# Changing a minibinder against a DUF1579 domain-containing protein

The target, a DUF1579 domain-containing protein from Cytophagales: MLEDFDFLIGQWKVINNRLKSWMSDCHEWYQFESQHTEKKHSLGSGNFAVHQYVFNHALYERSILRKFNDHHQFWEINRMDQMSSLALQSLKGTFWKNKGSFISRGLLNEQEILVWAEWTKVNSNFAYWEQSVSNDNGATWELNWIMDFKRIS

The starting minibinder, 67 residues long: MRFDDDDDDDDDDSFRRRLRRRRRRRKGTNSREIKRVLAEIALGDLTDDGMQGAFEKLRAVRAKEEQ

Modelled complex:
């Protein structure tokens, strides 16, 4: 429904855990903090967000446009990263109650992959996001990124 | 009120416990159905109507998990 991402409206502190190397049987993770700001279009059919973090003294930014297809009842999500070995088509997905599932095709270092993202709404102040990747058309999946959202405002 | 600094929980250990729980959930039977539907959505060259039908199936799997 169009209101599915209303829980994200506002400002958030995000604790990230991200796998150091993807699709390489890596078991090492690193943690970093980011900020997420999400706004709803008052006259539009979706949300936009900016997600920012500092890594090795450099600022990184992801812009996110979320559009709801009201006729067919699914979301289309476009993510734009500044510098990424990952290139994605639009993620498509829906929510069931507090759980949202989103899938896309993409390229990781020019290799074809699928990307699976999951949202979990906990309450007005907490949410979780996670991402997995497959290089075998969804037969196996590697979880590679977890975000724990804590509301600031 | 003073902030309590005697929390000895290692964030790494807490993270690894959450990681293990998430991986277990992703290996269940309903997780297999979710993966199949997601792969169909990504790879199936679906029309928008087909996309709607696939997401309805996904929501049905989620509804079954809550029972």
């Amino acid at each position: 429904m169009l209101e599915d991402f209303d829980f994200l409206i506002g400002q958030w502190k995000v604790i990230n855990n991200r796998l150091k190397s993807w699709m390489s049987d890596c078991h090492e993770w690193y943690q970093f903090e980011s900020q997420h700001t999400e706004k709803k279009h008052s006259l539009g059919s979706g949300n936009f967000a900016v997600h920012q973090y500092v890594f090795n003294h450099a600022l990184y930014e992801r812009s996110i446009l979320r559009k709801f297809n009201d006729h067919h009842q699914f979301w289309e999500i476009n993510r734009m990263d500044q510098m990424s070995s990952l290139a994605l088509q639009s993620l498509k997905g829906t929510f069931w109650k507090n759980k949202g599932s989103f899938i896309s095709r993409g390229l990781l270092n020019e290799q074809e992959i699928l990307v699976w993202a999951e949202w979990t709404k906990v309450n007005s102040n907490f949410a979780y996001w996670e991402q997995s990747v497959s290089n075998d058309n969804g037969a196996t999946w590697e979880l590679n990124w977890i975000m724990d959202f804590k509301r600031i405002s | 009120m003073r902030f309590d600094d005697d929390d000895d929980d290692d964030d790494d250990d807490s993270f690894r416990r959450r990681l293990r729980r998430r991986r277990r959930r992703r290996k269940g039977t309903n997780s297999r159905e979710i993966k199949r539907v997601l792969a169909e959505i990504a790879l199936g060259d679906l029309t928008d109507d087909g996309m709607q039908g696939a997401f309805e199936k996904l929501r049905a799997v989620r509804a079954k998990e809550e029972q």

The site consisted mostly of target strands, with a few adjoining loops. Binder helix 1 lay against target Trp29, Glu130, Leu143 and Ile146, helix 2 covered target Ile103, Leu114 and Trp116, and helix 3 ran past target His72, Phe74 and Lys92 to Trp96. All structures and outcomes here are unverified predictions, computed rather than measured.

Each trial changed the running best, initially the starting binder, and was compared with it.

## Trial 1: L19F/R62N

Relative to the running best, L19F/R62N was predicted to bind far worse. In binder helix 1, Phe19 touched target Trp29 and Leu143 as leucine had. In helix 3, the short Asn62 still met target Trp96 but lost arginine's hydrogen bond to Ser101 and salt bridge to Glu118. Those losses may explain the drop, although the bulkier Phe19 could also have contributed. The pair was discarded.

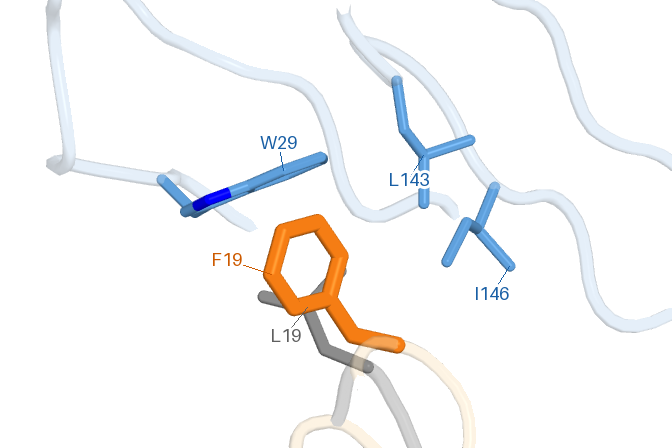
L19F beside target Trp29, Leu143 and Ile146, with the old side chain gray, the new one orange and target residues blue. Only one of the repeated predictions is pictured each time, with dashes for its possible hydrogen bonds; the text goes by what most predictions agree on, which may be fewer bonds.

## Trial 2: R22W/R62M

Following R22W/R62M, the target was expected to be bound better. In binder helix 1, Trp22 traded a salt bridge with target Glu130 for contact with Trp141, while keeping Leu143. Met62 also gave up arginine's polar bonds, but lay along target Trp96, Lys99, Gly100 and Ser101. Elsewhere, binder Arg26 paired with target Glu118, and binder Leu58 reached target Thr94.

Nonpolar packing plausibly outweighed the lost salt bridges, though neither change could be credited alone. Both entered the running best.

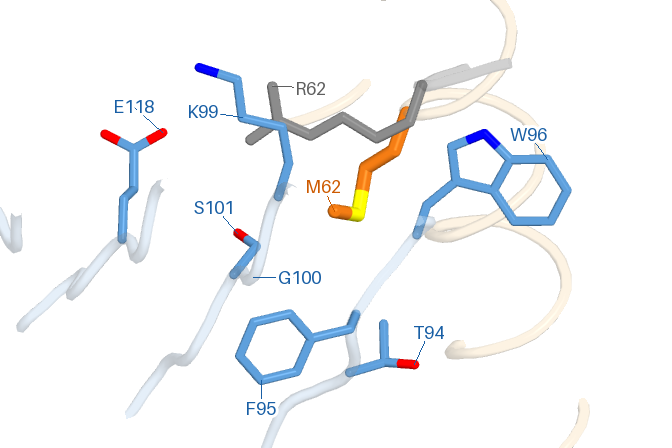
R62M among target Trp96, Lys99, Gly100, Ser101 and Glu118.

## Trial 3: R26P/L43M

Predicted binding after R26P/L43M was greatly reduced. Pro26, in binder helix 1, lost arginine's contacts with target Trp116 and Glu118, although binder Arg25 took over the salt bridge. Met43, in helix 2, kept target Leu114 but let go of Arg105 and Asn137. Proline lacks the amide hydrogen that a helix relies on, so backbone strain was a possible cause, as was thinner packing at 43. Neither change was kept.

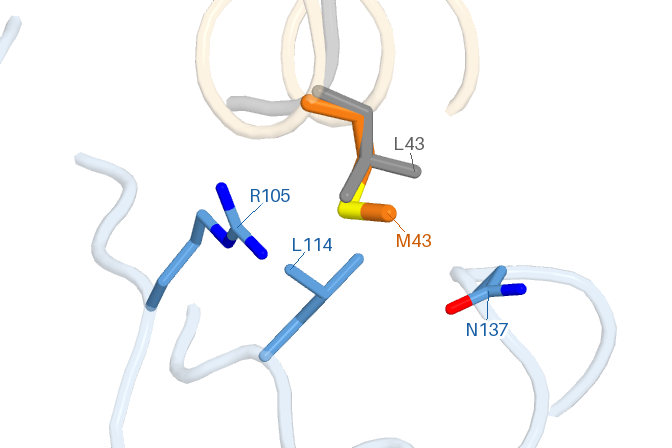
L43M near target Arg105, Leu114 and Asn137.

## Trial 4: R26E/A39V

R26E/A39V, when placed in the running best, left predicted binding about where it was. Binder Glu26 lost target Trp116 and Glu118 and only grazed Trp141, while binder Arg25 again paired with Glu118. In helix 2, Val39 brushed target Leu114, Gly138 and Trp141 as well as Asn137, which alanine had skimmed. Arg26 thus seemed dispensable, hinting that the previous drop came from proline itself or from Met43. The running best stood.

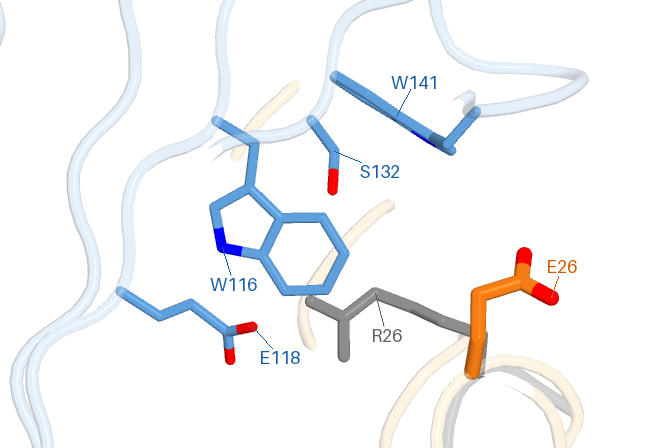
R26E with target Trp116, Glu118, Ser132 and Trp141.

## Trial 5: R2D

Under R2D, modelled binding was essentially unaffected. Neither arginine nor aspartate at this position in binder helix 1 made lasting contact with the target, so the reversed charge probably had nothing to act on. The change was not adopted.

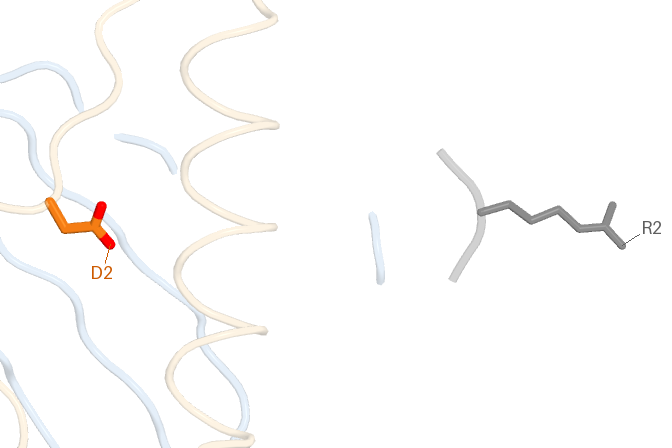
R2D, with the old binder laid onto the new pose and no target residue close enough to draw.

## Trial 6: L58N

With the binder carrying L58N, its predicted affinity fell sharply. Leu58, in helix 3, had rested against target Thr94, whereas Asn58 merely skimmed Ser101. Binder Arg59 also lost its hydrogen bond to the backbone of target Gln73, and binder Met62 slipped off target Gly100. Asparagine is polar and a poor helix former, so it probably unsettled this whole stretch. Leucine stayed.

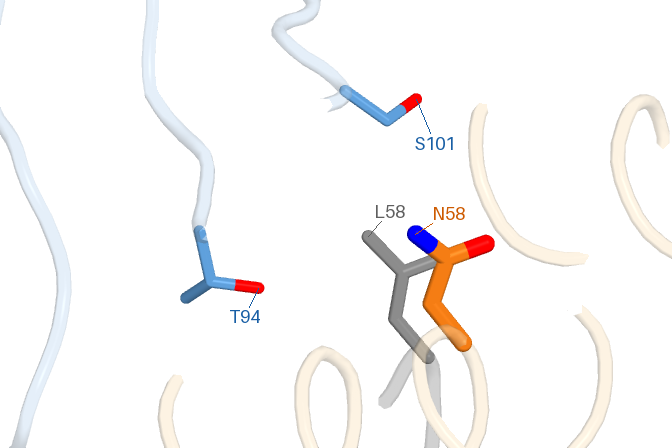
L58N next to target Thr94 and Ser101.

## Trial 7: D48L

Compared with the running best, D48L was predicted to bind about the same. In binder helix 3, Asp48 had touched target His72, and leucine reached Phe74 too. A nonpolar side chain suits an aromatic neighbor, but the added contact brought no evident gain and was not carried forward.

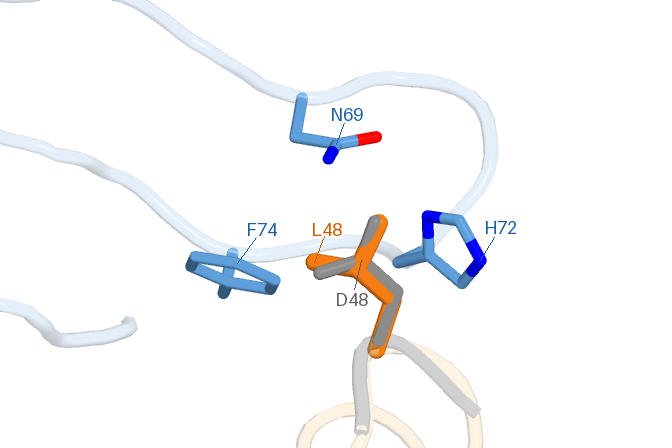
D48L beside target Asn69, His72 and Phe74.

## Trial 8: M1V

Following M1V, the target was expected to be bound about as well as before. The binder's first residue sat in a loop and had no stable target contact as either methionine or valine, which probably explains the indifference. Methionine remained.

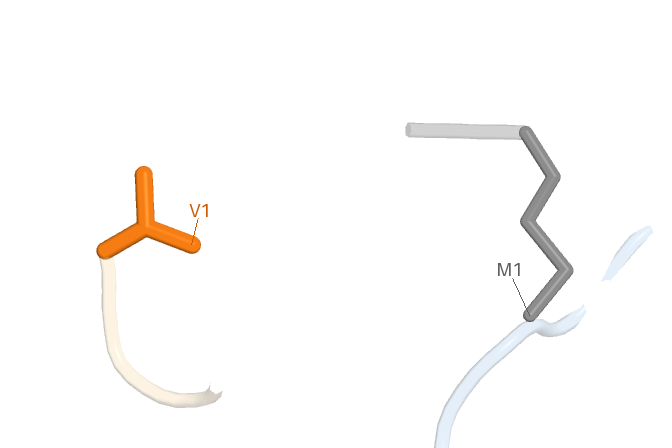
M1V, with the old binder superposed on the new pose and no target residue near enough to show.

## Trial 9: L43F

Computed binding after L43F was roughly unchanged. In binder helix 2, phenylalanine met target Arg105, Leu114 and Asn137, just as leucine had. This spot apparently had room for a ring without rewarding it, and Leu43 was retained.

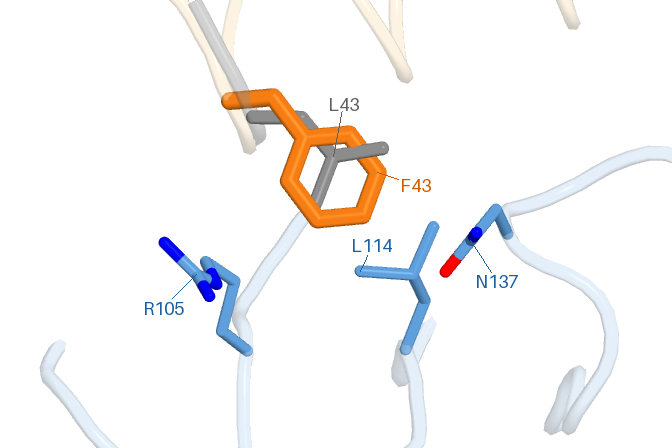
L43F against target Arg105, Leu114 and Asn137.

## Trial 10: R25K

Introducing R25K left modelled binding much as it was. In binder helix 1, lysine lost arginine's salt bridge to target Glu130 and stayed near the like charge of target Lys99. The bridge seemed to add little, as is common when water competes for charged groups. The running best kept Arg25.

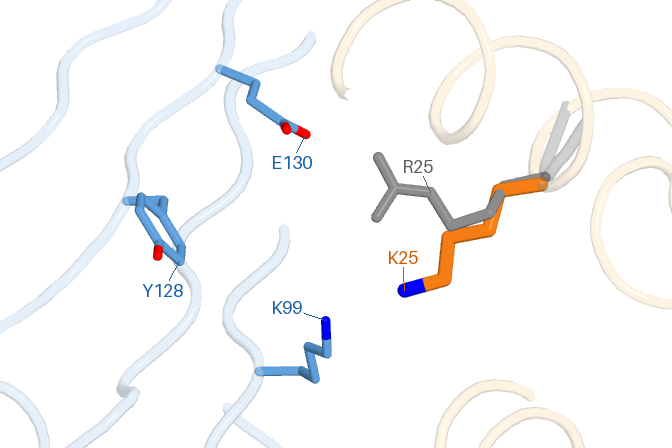
R25K near target Lys99, Tyr128 and Glu130.

## Trial 11: K35Q

Under K35Q, predicted binding was better. In binder helix 2, glutamine lay against target Trp116 and Trp141, as lysine had, and binder Ala42 gained contact with target Ile103. The contacts did not clearly explain the gain, though a neutral amide may be cheaper than a charge to shield from water beside these rings. K35Q joined the running best.

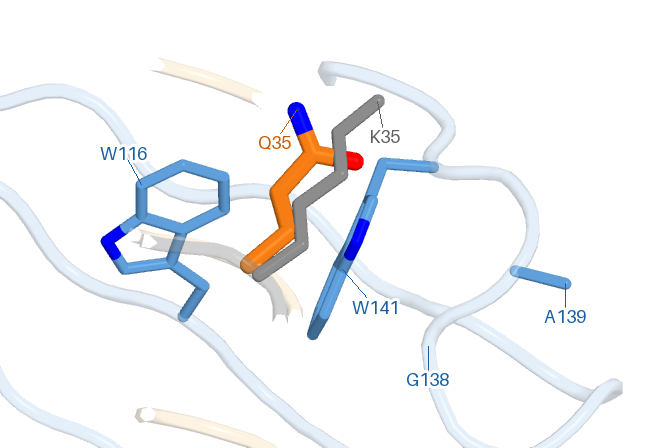
K35Q with target Trp116, Gly138, Ala139 and Trp141.

## Trial 12: I41V/Q52R

When the binder carried I41V/Q52R, its expected affinity held about steady. The smaller Val41, in helix 2, still touched target Ile103, although binder Ala42 no longer did. Arg52, in helix 3, lay against target His72 like the glutamine before it. Both changes preserved their partners, and neither was adopted.

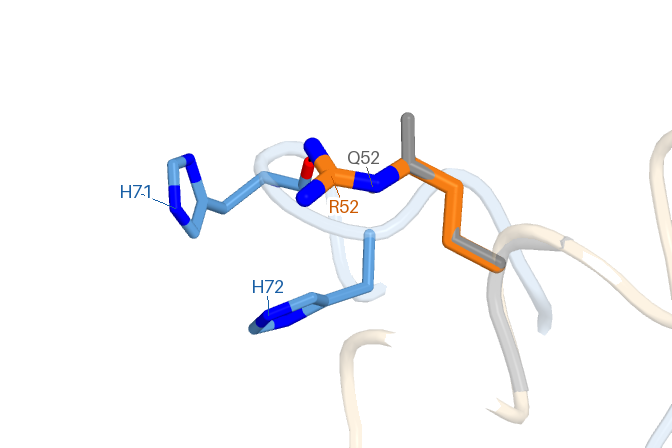
Q52R beside target His71 and His72.

## Trial 13: R2D/Q52R

Relative to the running best, R2D/Q52R was predicted to bind similarly. Binder Asp2 stayed clear of the target. Arg52 kept target His72 and this time hydrogen-bonded to the backbone of His71, but binder Asp49 lost its bond to His72 and binder Met51 left target Phe74. Gains and losses may have cancelled, and the running best was unchanged.

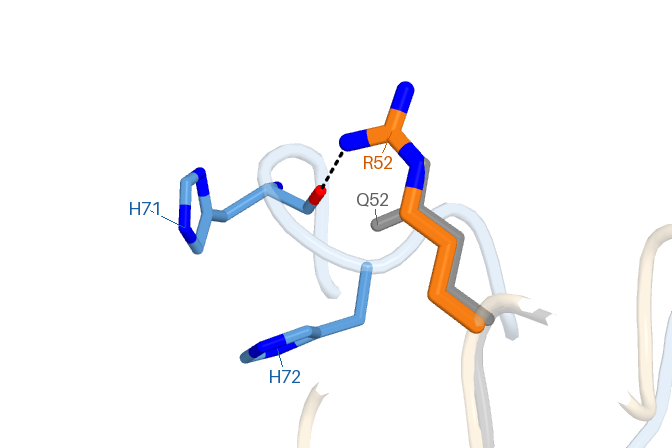
Q52R at target His71 and His72.

## Trial 14: F55W/E66R

Following F55W/E66R, the target was expected to be bound less well. In binder helix 3, Trp55 covered the same target residues as phenylalanine, Phe74 and Lys92 to Thr94, but binder Met51 lost Phe74 and Lys92. Arg66 gave up glutamate's faint contacts with target Trp96, Lys97 and Asn98. The larger ring may have crowded Met51, or Lys97 may have repelled the arginine. Both changes were dropped.

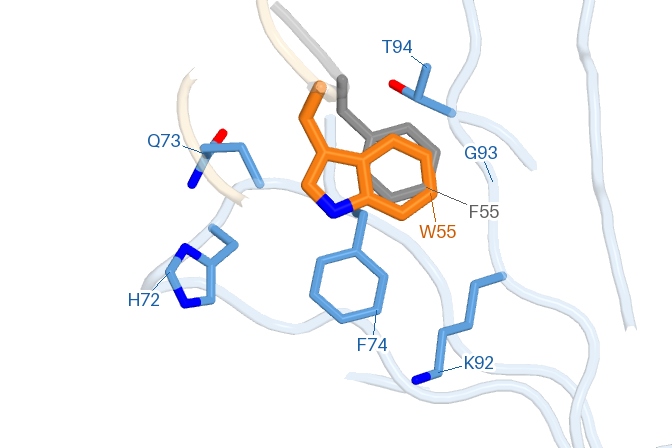
F55W over target Phe74, Lys92, Gly93 and Thr94.

## Trial 15: R26S/M51Q

Predicted binding after R26S/M51Q was about the same. Binder Ser26 made no lasting target contact, but binder Arg25 and Trp22 both engaged target Glu118, again suggesting that Arg26 could be spared. In helix 3, Gln51 exchanged methionine's packing against target Phe74 and Lys92 for a hydrogen bond to Lys92. The pair was not kept.

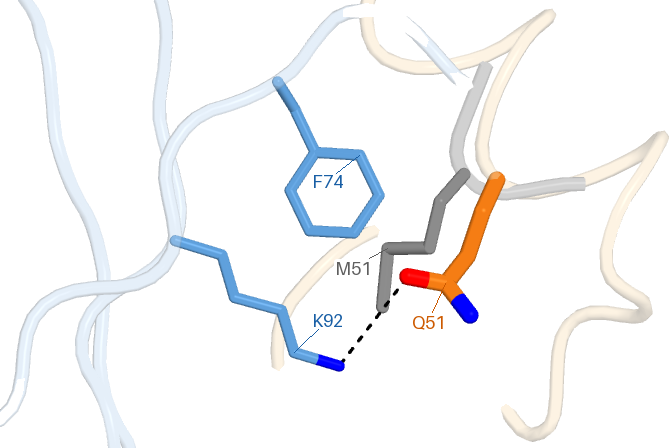
M51Q near target Phe74 and Lys92.

## Trial 16: R2D

R2D, when placed in a running best that now contained Gln35, left computed binding essentially where it was. Binder position 2 still lay off the interface, consistent with its charge mattering little. Arginine remained.

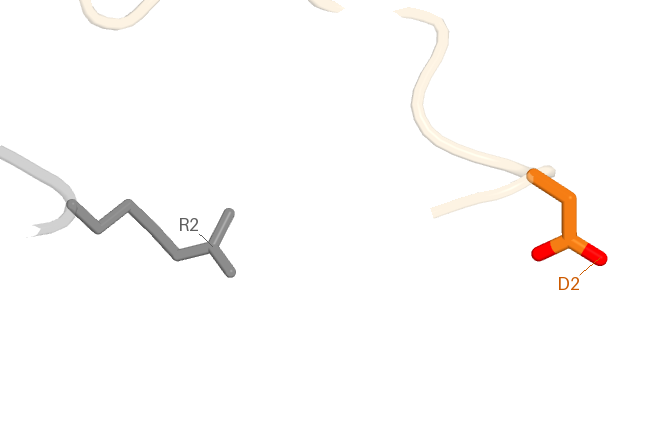
R2D, with the old binder overlaid on the new pose and no target residue within drawing range.

## Trial 17: A42V/M62Q

Under A42V/M62Q, modelled binding was far worse. In binder helix 2, Val42 added target Ser104, Arg105 and Leu114 to alanine's contact with Ile103. Gln62 kept target Trp96 and hydrogen-bonded to Thr94, but lost Lys99, Gly100 and Ser101. As in trial 1, an amide at 62 accompanied a large drop, suggesting a poor fit, although the branched valine might instead have crowded helix 2. The pair was discarded.

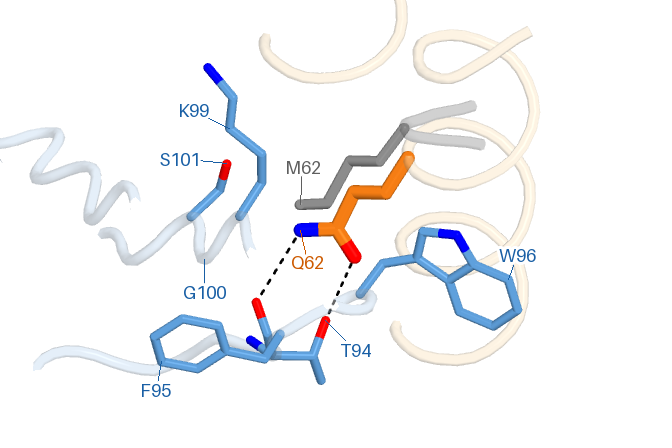
M62Q among target Thr94, Trp96, Lys99, Gly100 and Ser101.

## Trial 18: R59L

With R59L in the binder, predicted affinity fell. Arg59, in helix 3, had lain against target Thr94 and hydrogen-bonded both to it and to the backbone of Gln73. Leucine touched Thr94 and Trp96 but has no side-chain donor, and the extra packing apparently could not replace those bonds. Arginine stayed.

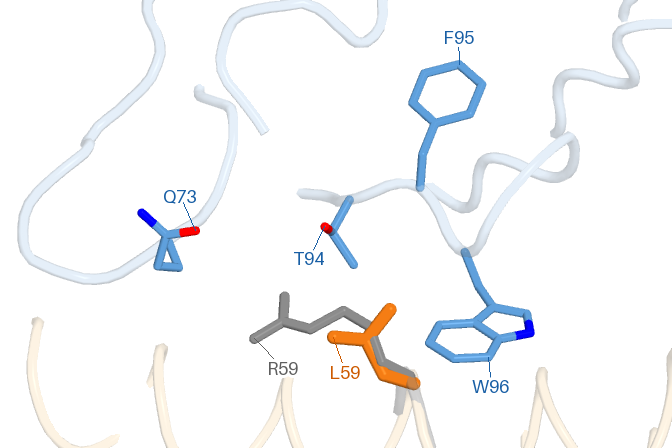
R59L with target Gln73, Thr94 and Trp96.

## The overall best design

The best design carried R22W/K35Q/R62M and was predicted to bind far better than the start, with a confidently modelled interface.

Its sequence: MRFDDDDDDDDDDSFRRRLRRWRRRRKGTNSREIQRVLAEIALGDLTDDGMQGAFEKLRAVMAKEEQ

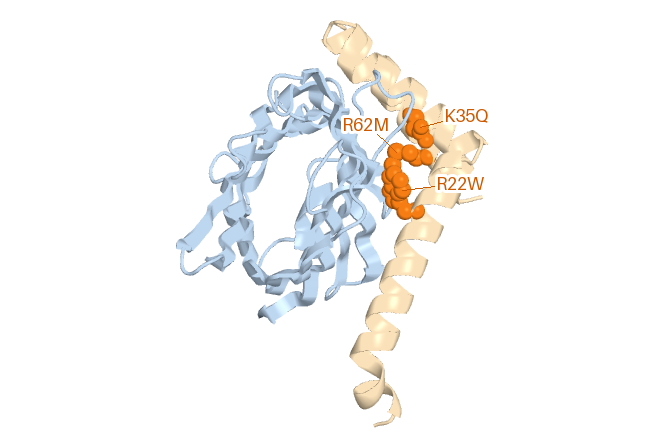
The whole final complex, with the target pale blue, the binder pale orange and side chains that differ from the start as orange spheres.

## What this target wants from a binder

On binder helix 3, the predictions favor a nonpolar leucine at 58 against target Thr94, and a long hydrogen-bond donor, arginine, at 59 for Thr94 and the Gln73 backbone. On helix 2, they favor neutral glutamine over lysine at 35, beside target Trp116 and Trp141. Single changes support each of these preferences.

As a pair, they favor an aromatic Trp22 against target Trp141 and Leu143 and a flexible, nonpolar Met62 along target Trp96 and Lys99 to Ser101. Binder Phe15 and Leu38 supplied further hydrophobic contact but were never varied. Binder positions 1, 2, 25, 43 and 48 tolerated their single changes without benefit.

The predictions argue against asparagine at binder position 58 and leucine at 59. More tentatively, because each came with a second change, they discourage amides at 62, proline at 26, methionine at 43, larger side chains at 19, 42 and 55, and arginine at 66.